Q: What surface of the target does the binder cover?

A: The target is a response regulator from Alphaproteobacteria, possibly just one domain of it. The binder, a nanobody, lies mainly along a helix near the target's N-terminus, where greasy side chains sit beside polar and acidic ones. In this conversation, all structures and effects on binding are inferred by computation, not observed.

Q: Here are the sequences.

Target: MARVLVVEDEFVIALNASMLLEDEGMLVDTAYDGAEALEMIVSNPPSLIVTDYMMPVMDGLELITALRRQGWRGPIILATAISEDRLPSNYKGGHDAYISKPYMAGDFVSLVKELLARAGQ

Starting binder: EVQLVESGGGLVQPGGSLRLSCAASGFTVSTSAMAWFRQAPGKEREGVSGIITRSGTTYYADSVKGRFTISSDNAKNTVYLQMNSLRPEDTAVYYCARLLTERERKSENDGLFYWGKGTLVTVSS

Here is the predicted structure of the unmutated complex.
């Protein structure tokens, strides 16, 4: 059973994303910011990460950069209202997929399933 | 027909406790995502706590974390909010809410929740 970590500081968005994935038979953990997410990933690596960009303490781009620097190779979805071409120029990538907020439930679930399948889950 | 009926509100002194109940009908709590929201006079409605009942996963706003506990009793089709160490700023109308399924949202106004009628909690000395 695949475990997905949802990194999201907005209560309603976290609850909705979690319910959509649990309805598909996935286990879901949540983290409020990138620093909390890093701690959880080190102690119990997930099969896939969905992260927002704009979060307190550590934002999603900082999280992705830290994970890749530490050698974590699982799939990462960046979910944000900011268009991909407007991400900071000093961000060198590291996410495997992007989805713009607000997203359709079907698009979100399909993207997660696609990346899990490609990773052998 | 979906119904959410909140109860347990009232007047309580600072530091006191209340337990809110949300009796649900027209759907099964055990397969739902349920939440409590609150709205103080002149303020926007804000999320307080949530639960995905199948997994038992819970969510709390920072302002209530450690003081409030959400739970469900699936046999009674009921969700609870145990509120401890109450403060005057917790004064609000508390609403039970059910997260809509994707099918329900496609047939409605894109709102995310079905709302109860609310129960008033007043924390005052």
């Amino acid at each position: 059973m695949a475990r997905v970590l949802v990194v999201e500081d907005e209560f309603v968005i976290a609850l909705n994303a979690s319910m959509l994935l649990e309805d598909e038979g996935m286990l879901v953990d949540t983290a409020y910011d990138g620093a909390e997410a890093l701690e959880m990933i080190v102690s119990n690596p997930p099969s896939l990460i969905v992260t927002d960009y704009m979060m307190p303490v550590m934002d999603g781009l900082e999280l992705i950069t830290a994970l890749r620097r530490q050698g974590w190779r699982g799939p990462i979805i960046l979910a944000t209202a900011i268009s991909e071409d407007r991400l900071p120029s000093n961000y060198k990538g590291g996410h495997d997929a992007y989805i713009s907020k607000p997203y359709m439930a079907g698009d979100f679930v399909s993207l997660v399933k696609e990346l899990l399948a490609r990773a052998g889950q | 027909e979906v119904q959410l009926v909140e109860s347990g509100g009232g007047l309580v002194q600072p530091g006191g406790s209340l337990r809110l109940s949300c009796a649900a009908s027209g759907f099964t709590v055990s397969t739902s995502a349920m939440a409590w929201f609150r709205q103080a006079p002149g303020k926007e409605r804000e999320g307080v706590s949530g639960i995905i009942t199948r997994s038992g996963t819970t969510y709390y706003a920072d302002s209530v974390k450690g003081r409030f506990t959400i739970s469900s009793d699936n046999a009674k089709n009921t969700v609870y909010l145990q509120m401890n160490s109450l403060r005057p700023e917790d004064t609000a109308v508390y609403y039970c809410a059910r997260l809509l399924t994707e099918r329900e949202r496609k047939s409605e106004n894109d709102g995310l929740f079905y709302w109860g009628k609310g129960t008033l909690v007043t924390v005052s000395s």

How do they meet?

A: Numbering runs sequentially along each chain, not by an antibody scheme. The binder's three CDR loops and framework Phe37 cover target Phe11, Val12, Leu15 and Met19, with hydrogen bonds to target Asn16, Ser18 and Glu22. Each trial changes the best design so far, called the template, and is compared with it.

Q: How does Gly50Arg + Arg54Lys + Leu99Phe fare against the template?

A: It is predicted to fare far worse, with no reliable bound arrangement. In the template, Gly50 and Arg54 in CDR2 only graze the target, while Leu99 in CDR3 rests on target Asn16 and Met19. A charge near target Phe11 or a ring at 99 might fit poorly, but the changes cannot be separated.

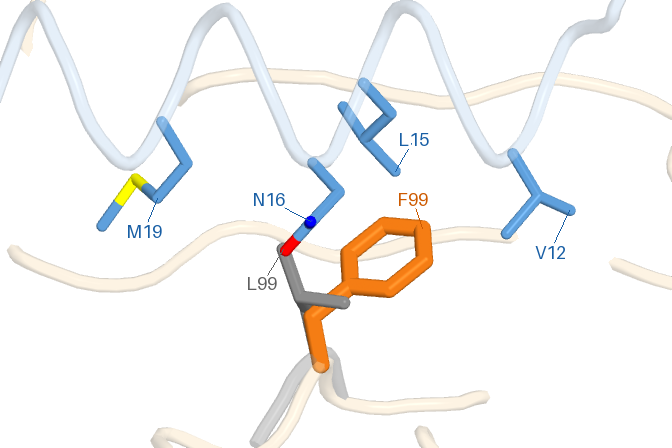
Leu99Phe laid onto the earlier pose near target Leu15, Asn16 and Met19, with the old side chain gray, the new one orange and target residues blue. Here and below, any dashes link polar atoms that lie close in one sampled model; the text counts only contacts that most of the models share.

Q: Does Arg105Gln outperform the template?

A: Yes, by a large predicted margin, and it becomes the template. This CDR3 residue keeps its hydrogen bond to target Asn16 and now also meets target Ala105. Binder Glu102 gains contact with target Leu20, though it nears the like-charged Glu24, and binder Leu112 reaches Asn16. The shorter, neutral side chain may let this version of the loop settle closer.

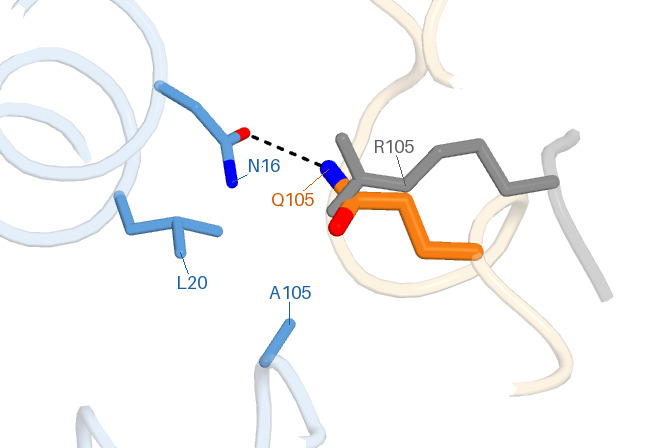
Arg105Gln with target Asn16, Leu20 and Ala105.

Q: Is Gly50Trp + Arg54Ser + Glu102Lys an improvement?

A: No, it is a large predicted regression, and no convincing complex emerges. Serine gives up the salt bridge that binder Arg54 now makes with target Asp23. Tryptophan adds bulk near target Phe11, and lysine reverses the charge near target Glu24. This trial alone cannot assign the blame.

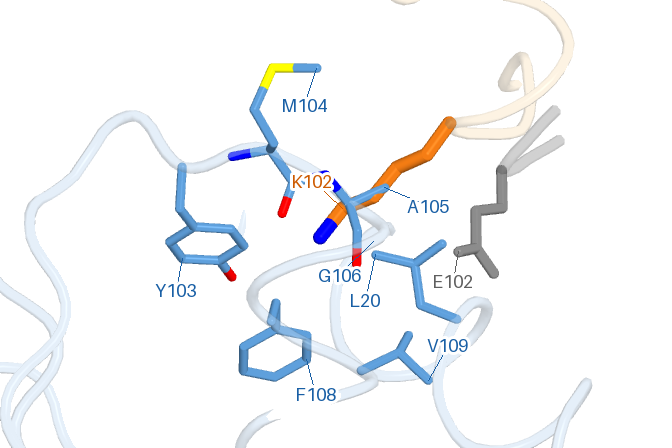
Glu102Lys laid onto the earlier pose, near target Leu20, Met104 and Ala105.

Q: Would you keep or drop Gly50Trp + Glu102Lys + Gly111Ile?

A: Keep it as the new template; predicted binding improves. Where glycine merely brushed target Phe11, Trp50 hydrogen-bonds to its backbone and lies against Phe11, Ala14, Leu15, Ser18 and Thr30. In CDR3, Ile111 covers target Val12 and Asn16, which glycine did not hold. Lys102 removes the like-charge pairing but makes little contact. Binder Glu108 and Asn109 reach target Met104, while binder Tyr59 loses Leu15 and Ser18.

Filling space over greasy residues plausibly helps, though no single change earns the credit. Two of them also appear in the previous trial, so keeping Arg54, adding Ile111, or both seem to make the difference.

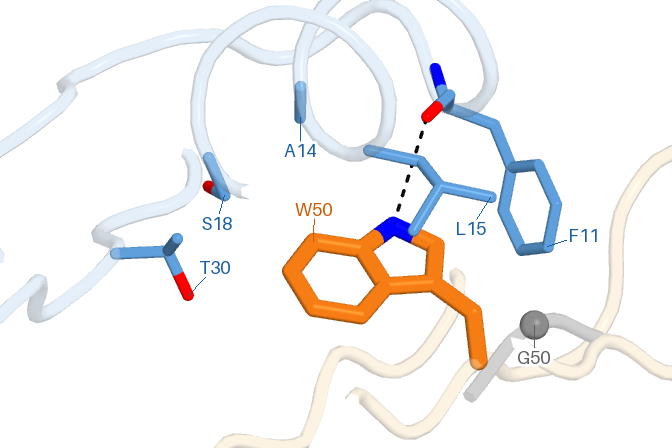
Gly50Trp with target Phe11, Ala14, Leu15, Ser18 and Thr30.

Q: Does Thr57Ser + Gln105Arg + Asn109Asp disrupt the association?

A: No, predicted association is about the same, and the template stays. Ser57 in CDR2 loses threonine's hydrogen bond to target Glu22. Arg105 bonds to target Asn16, whereas Gln105 has no steady contact in this template, and Asp109 keeps target Met104. Gains and losses may cancel, or glutamine's earlier advantage may depend on the surrounding loop.

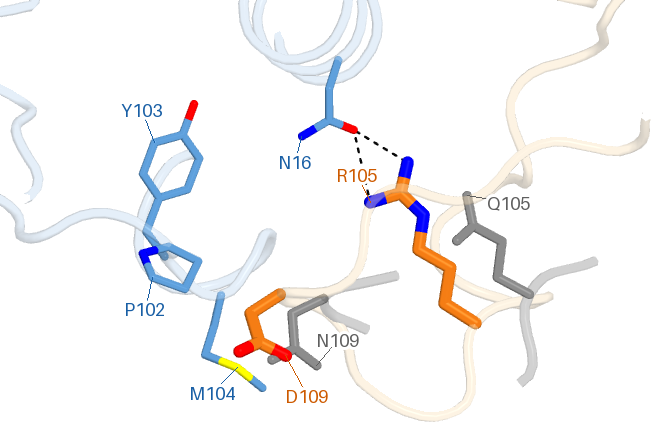
Asn109Asp and Gln105Arg with target Asn16, Pro102, Tyr103 and Met104.

Q: Good or bad for binding: Phe113Val?

A: Bad, by the prediction. Phe113 in CDR3 covers target Val12 and Leu15, while valine holds neither. The binder shifts, gaining a backbone hydrogen bond from its Thr58 to target Thr30, but its Phe37 leaves Val12 and its Leu99 leaves Met19. The ring's reach appears to help seat the whole interface.

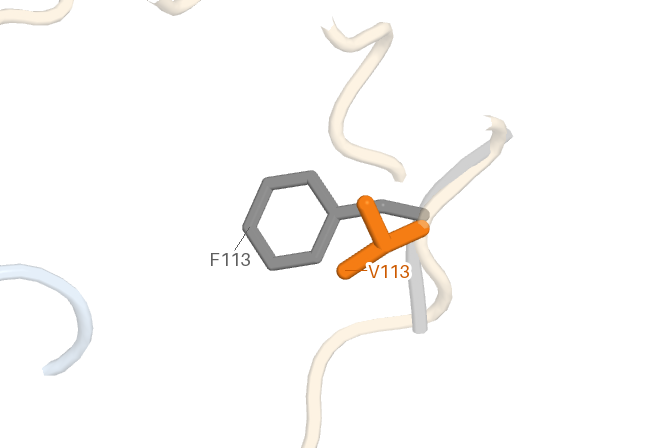
Phe113Val, with the old binder laid onto the new pose and no target residue close enough to draw.

Q: How does Trp50Gly + Thr57Arg + Asn109Gly compare with the template?

A: It is expected to fare worse. Arg57 trades the bond to target Glu22 for a salt bridge with Asp29 and a hydrogen bond to the Val28 backbone. Both glycines make only faint contact, so tryptophan's broad footprint and asparagine's hold on target Met104 go. The new polar contacts probably cannot repay that lost packing.

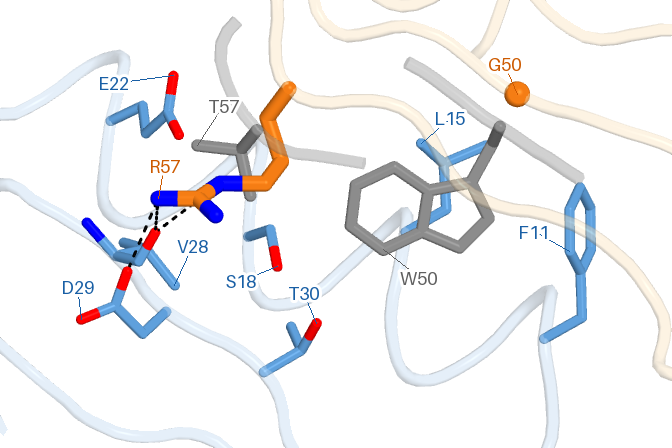
Trp50Gly and Thr57Arg with target Phe11, Leu15, Glu22, Val28, Asp29 and Thr30.

Q: Does Ile52Val bind better than the template?

A: No, it is predicted to underperform. Ile52 in CDR2 spans target Leu15, Ser18, Met19 and Glu22, and valine retains only Glu22. Removing one methyl group costs the greasy contacts, which suggests a close fit.

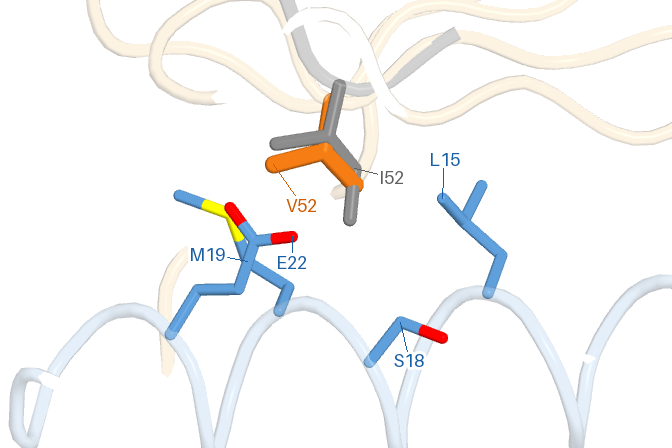
Ile52Val with target Leu15, Ser18, Met19 and Glu22.

Q: Does Ala33Asp + Tyr59Phe + Ile111Val improve binding?

A: No, the prediction is a severe regression, without a trustworthy placement. Ala33 in CDR1 sits against target Leu15 and Met19, where burying a charge would be costly. That is a plausible cause, but the binder also loses a hydroxyl at 59, beside target Phe11, and a methyl at 111, over Val12 and Asn16.

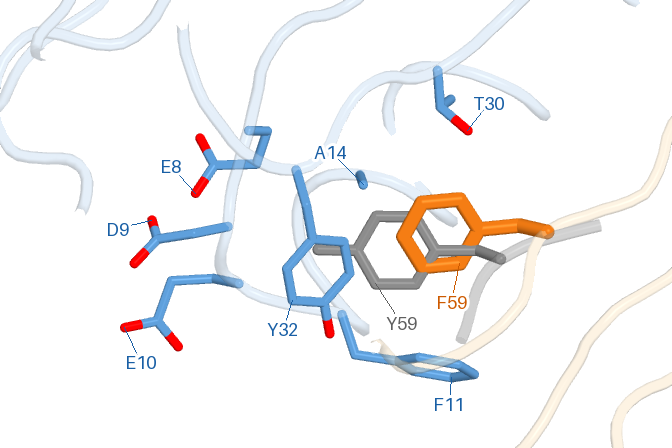
Tyr59Phe near target Phe11, Ala14, Thr30 and Tyr32.

Q: Keep or drop Ile52Val + Ser55Asn + Ile111Val?

A: Drop it; predicted binding suffers badly. Val52 loses target Leu15 and Ser18, and Val111 keeps Val12 but loses Asn16. Asn55 in CDR2 preserves serine's hydrogen bond to target Glu22, while binder Glu108 leaves Met104. The setback exceeds that of Ile52Val alone, so one or both of the other changes probably add to it.

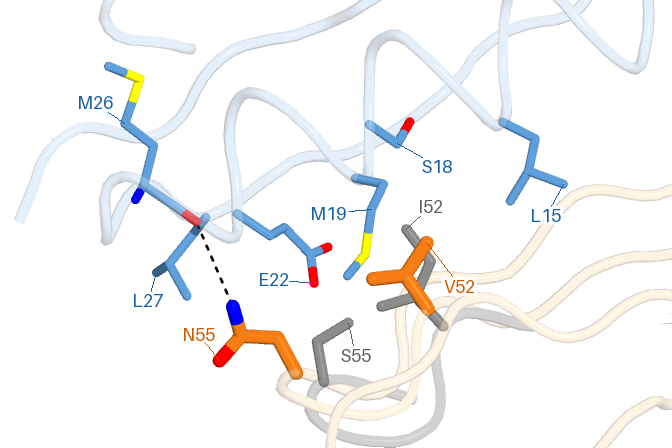
Ile52Val and Ser55Asn with target Leu15, Ser18, Met19 and Glu22.

Q: Does Ser107Asn disturb the association?

A: No, it is essentially unaffected in the prediction, so the template stands. Neither side chain at this CDR3 position makes lasting contact with the target.

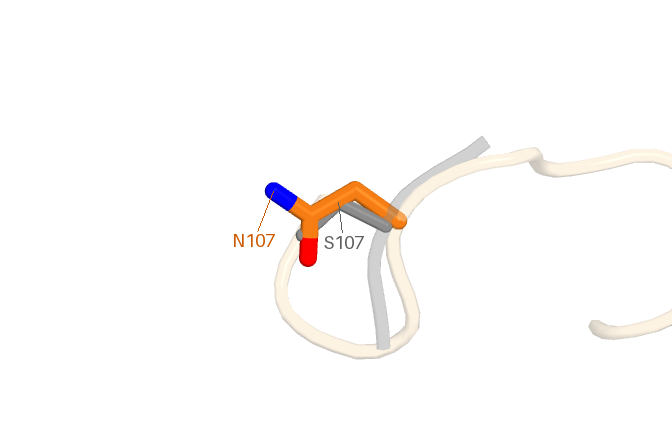
Ser107Asn, with no target residue close enough to draw.

Q: Is Arg103Glu good or bad for binding?

A: Neither, as modelled, and it is not carried forward. Both residues at this CDR3 position stay clear of the target, which presumably explains why even a charge reversal matters so little.

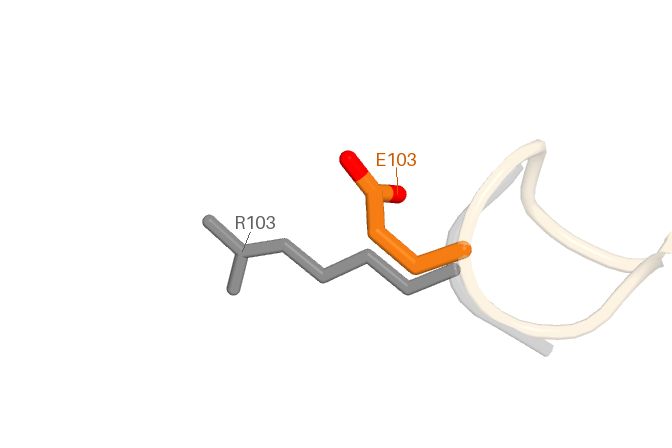
Arg103Glu, with no target residue near enough to show.

Q: How does Ile52Tyr fare?

A: Far worse, according to the prediction. Tyrosine keeps target Glu22 and adds a hydrogen bond to Asp23, but abandons Leu15, Ser18 and Met19. The ring seems unable to occupy isoleucine's niche, and a polar bond at the rim does not compensate.

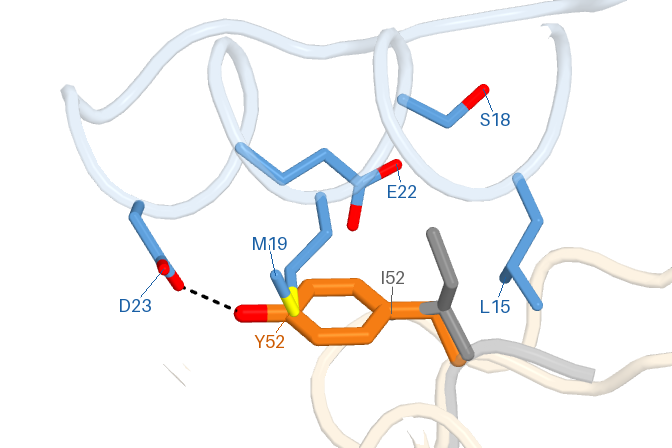
Ile52Tyr with target Leu15, Ser18, Met19, Glu22 and Asp23.

Q: Does Leu99Asn outperform the template?

A: No, they are predicted to perform alike, and Leu99 stays. Asparagine touches target Leu15 and Met19 just as leucine does. Elsewhere contacts are traded: binder Lys106 replaces Glu108 and Asn109 at target Met104, for example. Similar size may matter more here than greasiness.

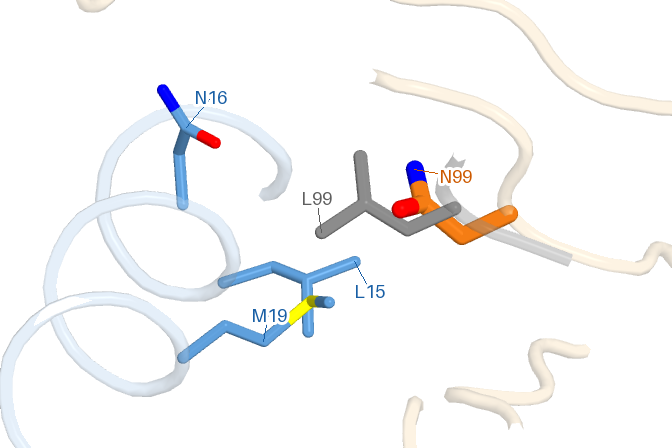
Leu99Asn with target Leu15, Asn16 and Met19.

Q: Is Ile52Pro an improvement?

A: No, it is a large computed regression. Proline gives up isoleucine's packing and only skims target Glu22. The binder's hydrogen bonds to Glu22 pass from Ser55 and Thr57 to Thr53 and Arg54, suggesting that proline also reshapes the loop. Like valine and tyrosine, it leaves target Leu15 and Ser18 without this position's support.

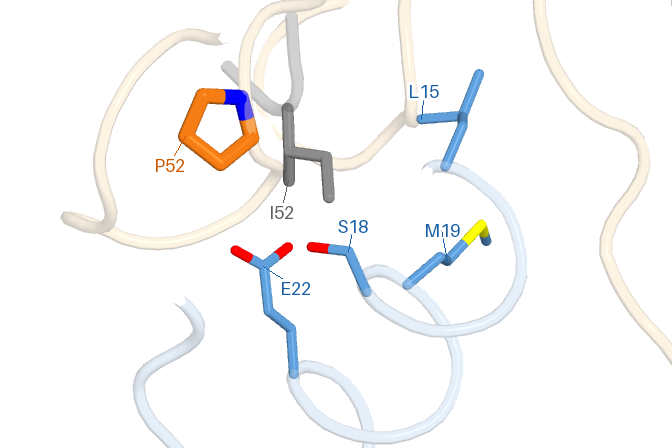
Ile52Pro with target Leu15, Ser18, Met19 and Glu22.

Q: Would you keep or drop Tyr59His?

A: Keep it; predicted binding improves, making this the template. Histidine preserves this CDR2 position's contact with target Phe11 and adds a hydrogen bond to Thr30, on a neighbouring strand, although binder Leu99 loses Leu15. The smaller ring seems to place a polar atom where the threonine can use it.

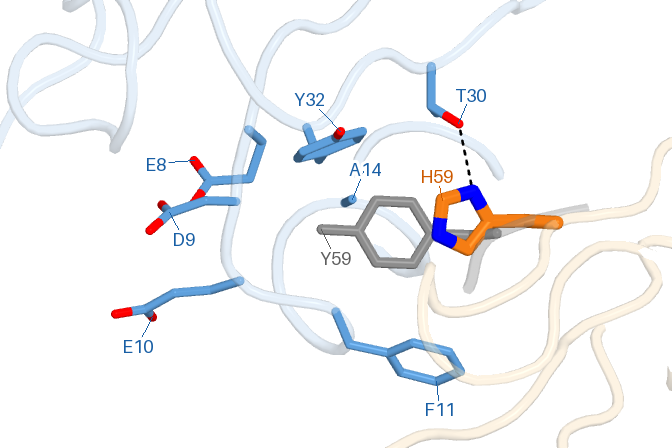
Tyr59His near target Phe11, Ala14, Thr30 and Tyr32.

Q: Does Trp50Gln + Ile52Thr + Leu99Phe disrupt the association?

A: Yes, it is predicted to be severely disrupted, with no dependable bound pose. Two hydrophobic residues that cover the target from Phe11 to Glu22 turn smaller and polar, and the residue on target Met19 grows. Leu99Phe also features in an earlier large setback, but is never tried alone.

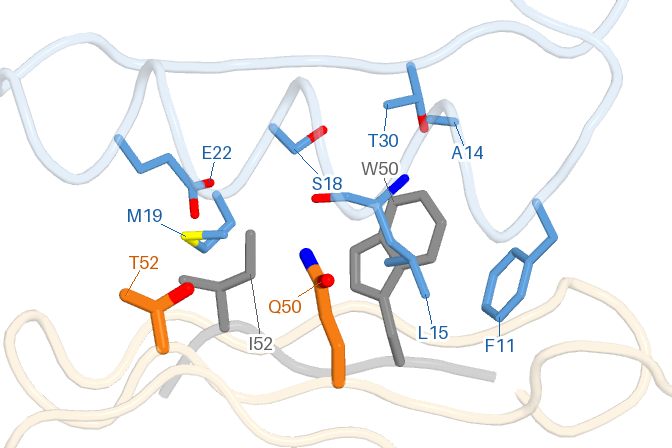
Trp50Gln and Ile52Thr near target Phe11, Leu15, Ser18, Met19 and Glu22.

Q: Good or bad: Ala33Ser + His59Tyr + Ile111Gly?

A: Bad for predicted binding. Ser33 keeps alanine's contact with target Met19. Tyr59 touches target Phe11 and Tyr32 but lacks the Thr30 hydrogen bond, and Gly111 releases target Val12, Ile13 and Asn16. The binder's Lys65 also loses a salt bridge with target Glu36. Reverting 59 agrees with the single-change result, while the share due to 33 or 111 is unknown.

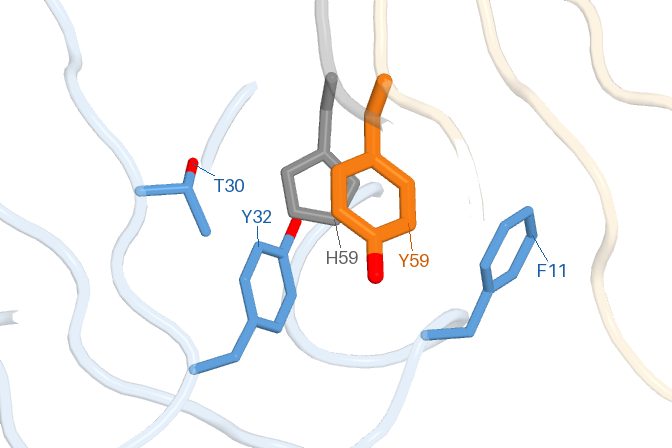
His59Tyr with target Phe11, Thr30 and Tyr32.

Q: Which design comes out best overall?

A: The one carrying Gly50Trp + Tyr59His + Glu102Lys + Arg105Gln + Gly111Ile. It is predicted to bind far better than the start, with a confidently modelled interface in which binder Lys102 forms a salt bridge with target Glu24.

Final binder: EVQLVESGGGLVQPGGSLRLSCAASGFTVSTSAMAWFRQAPGKEREGVSWIITRSGTTHYADSVKGRFTISSDNAKNTVYLQMNSLRPEDTAVYYCARLLTKREQKSENDILFYWGKGTLVTVSS

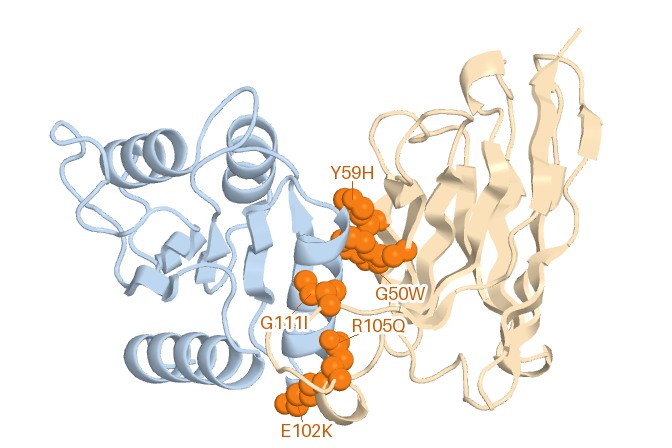
The whole final complex, with the target pale blue, the binder pale orange and side chains that differ from the start as orange spheres.

Q: What does this target want from a binder?

A: The predictions favor close hydrophobic cover of target Phe11, Val12, Leu15 and Met19. The clearest evidence is for the binder's Ile52, whose shape no tested substitute matches, and Phe113, where valine falls short. Trp50 and Ile111 add broad packing, though their support comes from combined changes.

Around that core, they favor His59 bonding to target Thr30 and, in the context where it is tested alone, Gln105. The best model also has small hydroxyl side chains at binder 55 and 57 for target Glu22, and positive ones at 54, 65 and 102 for target Asp23, Glu36 and Glu24. Binder positions 103 and 107 look tolerant, and 99 accepts asparagine.

The predictions argue against shrinking the core side chains or trading their packing for polar bonds at the rim. More tentatively, they disfavor charges at binder 33 or 50, a bulky ring at 99, and giving up Arg54.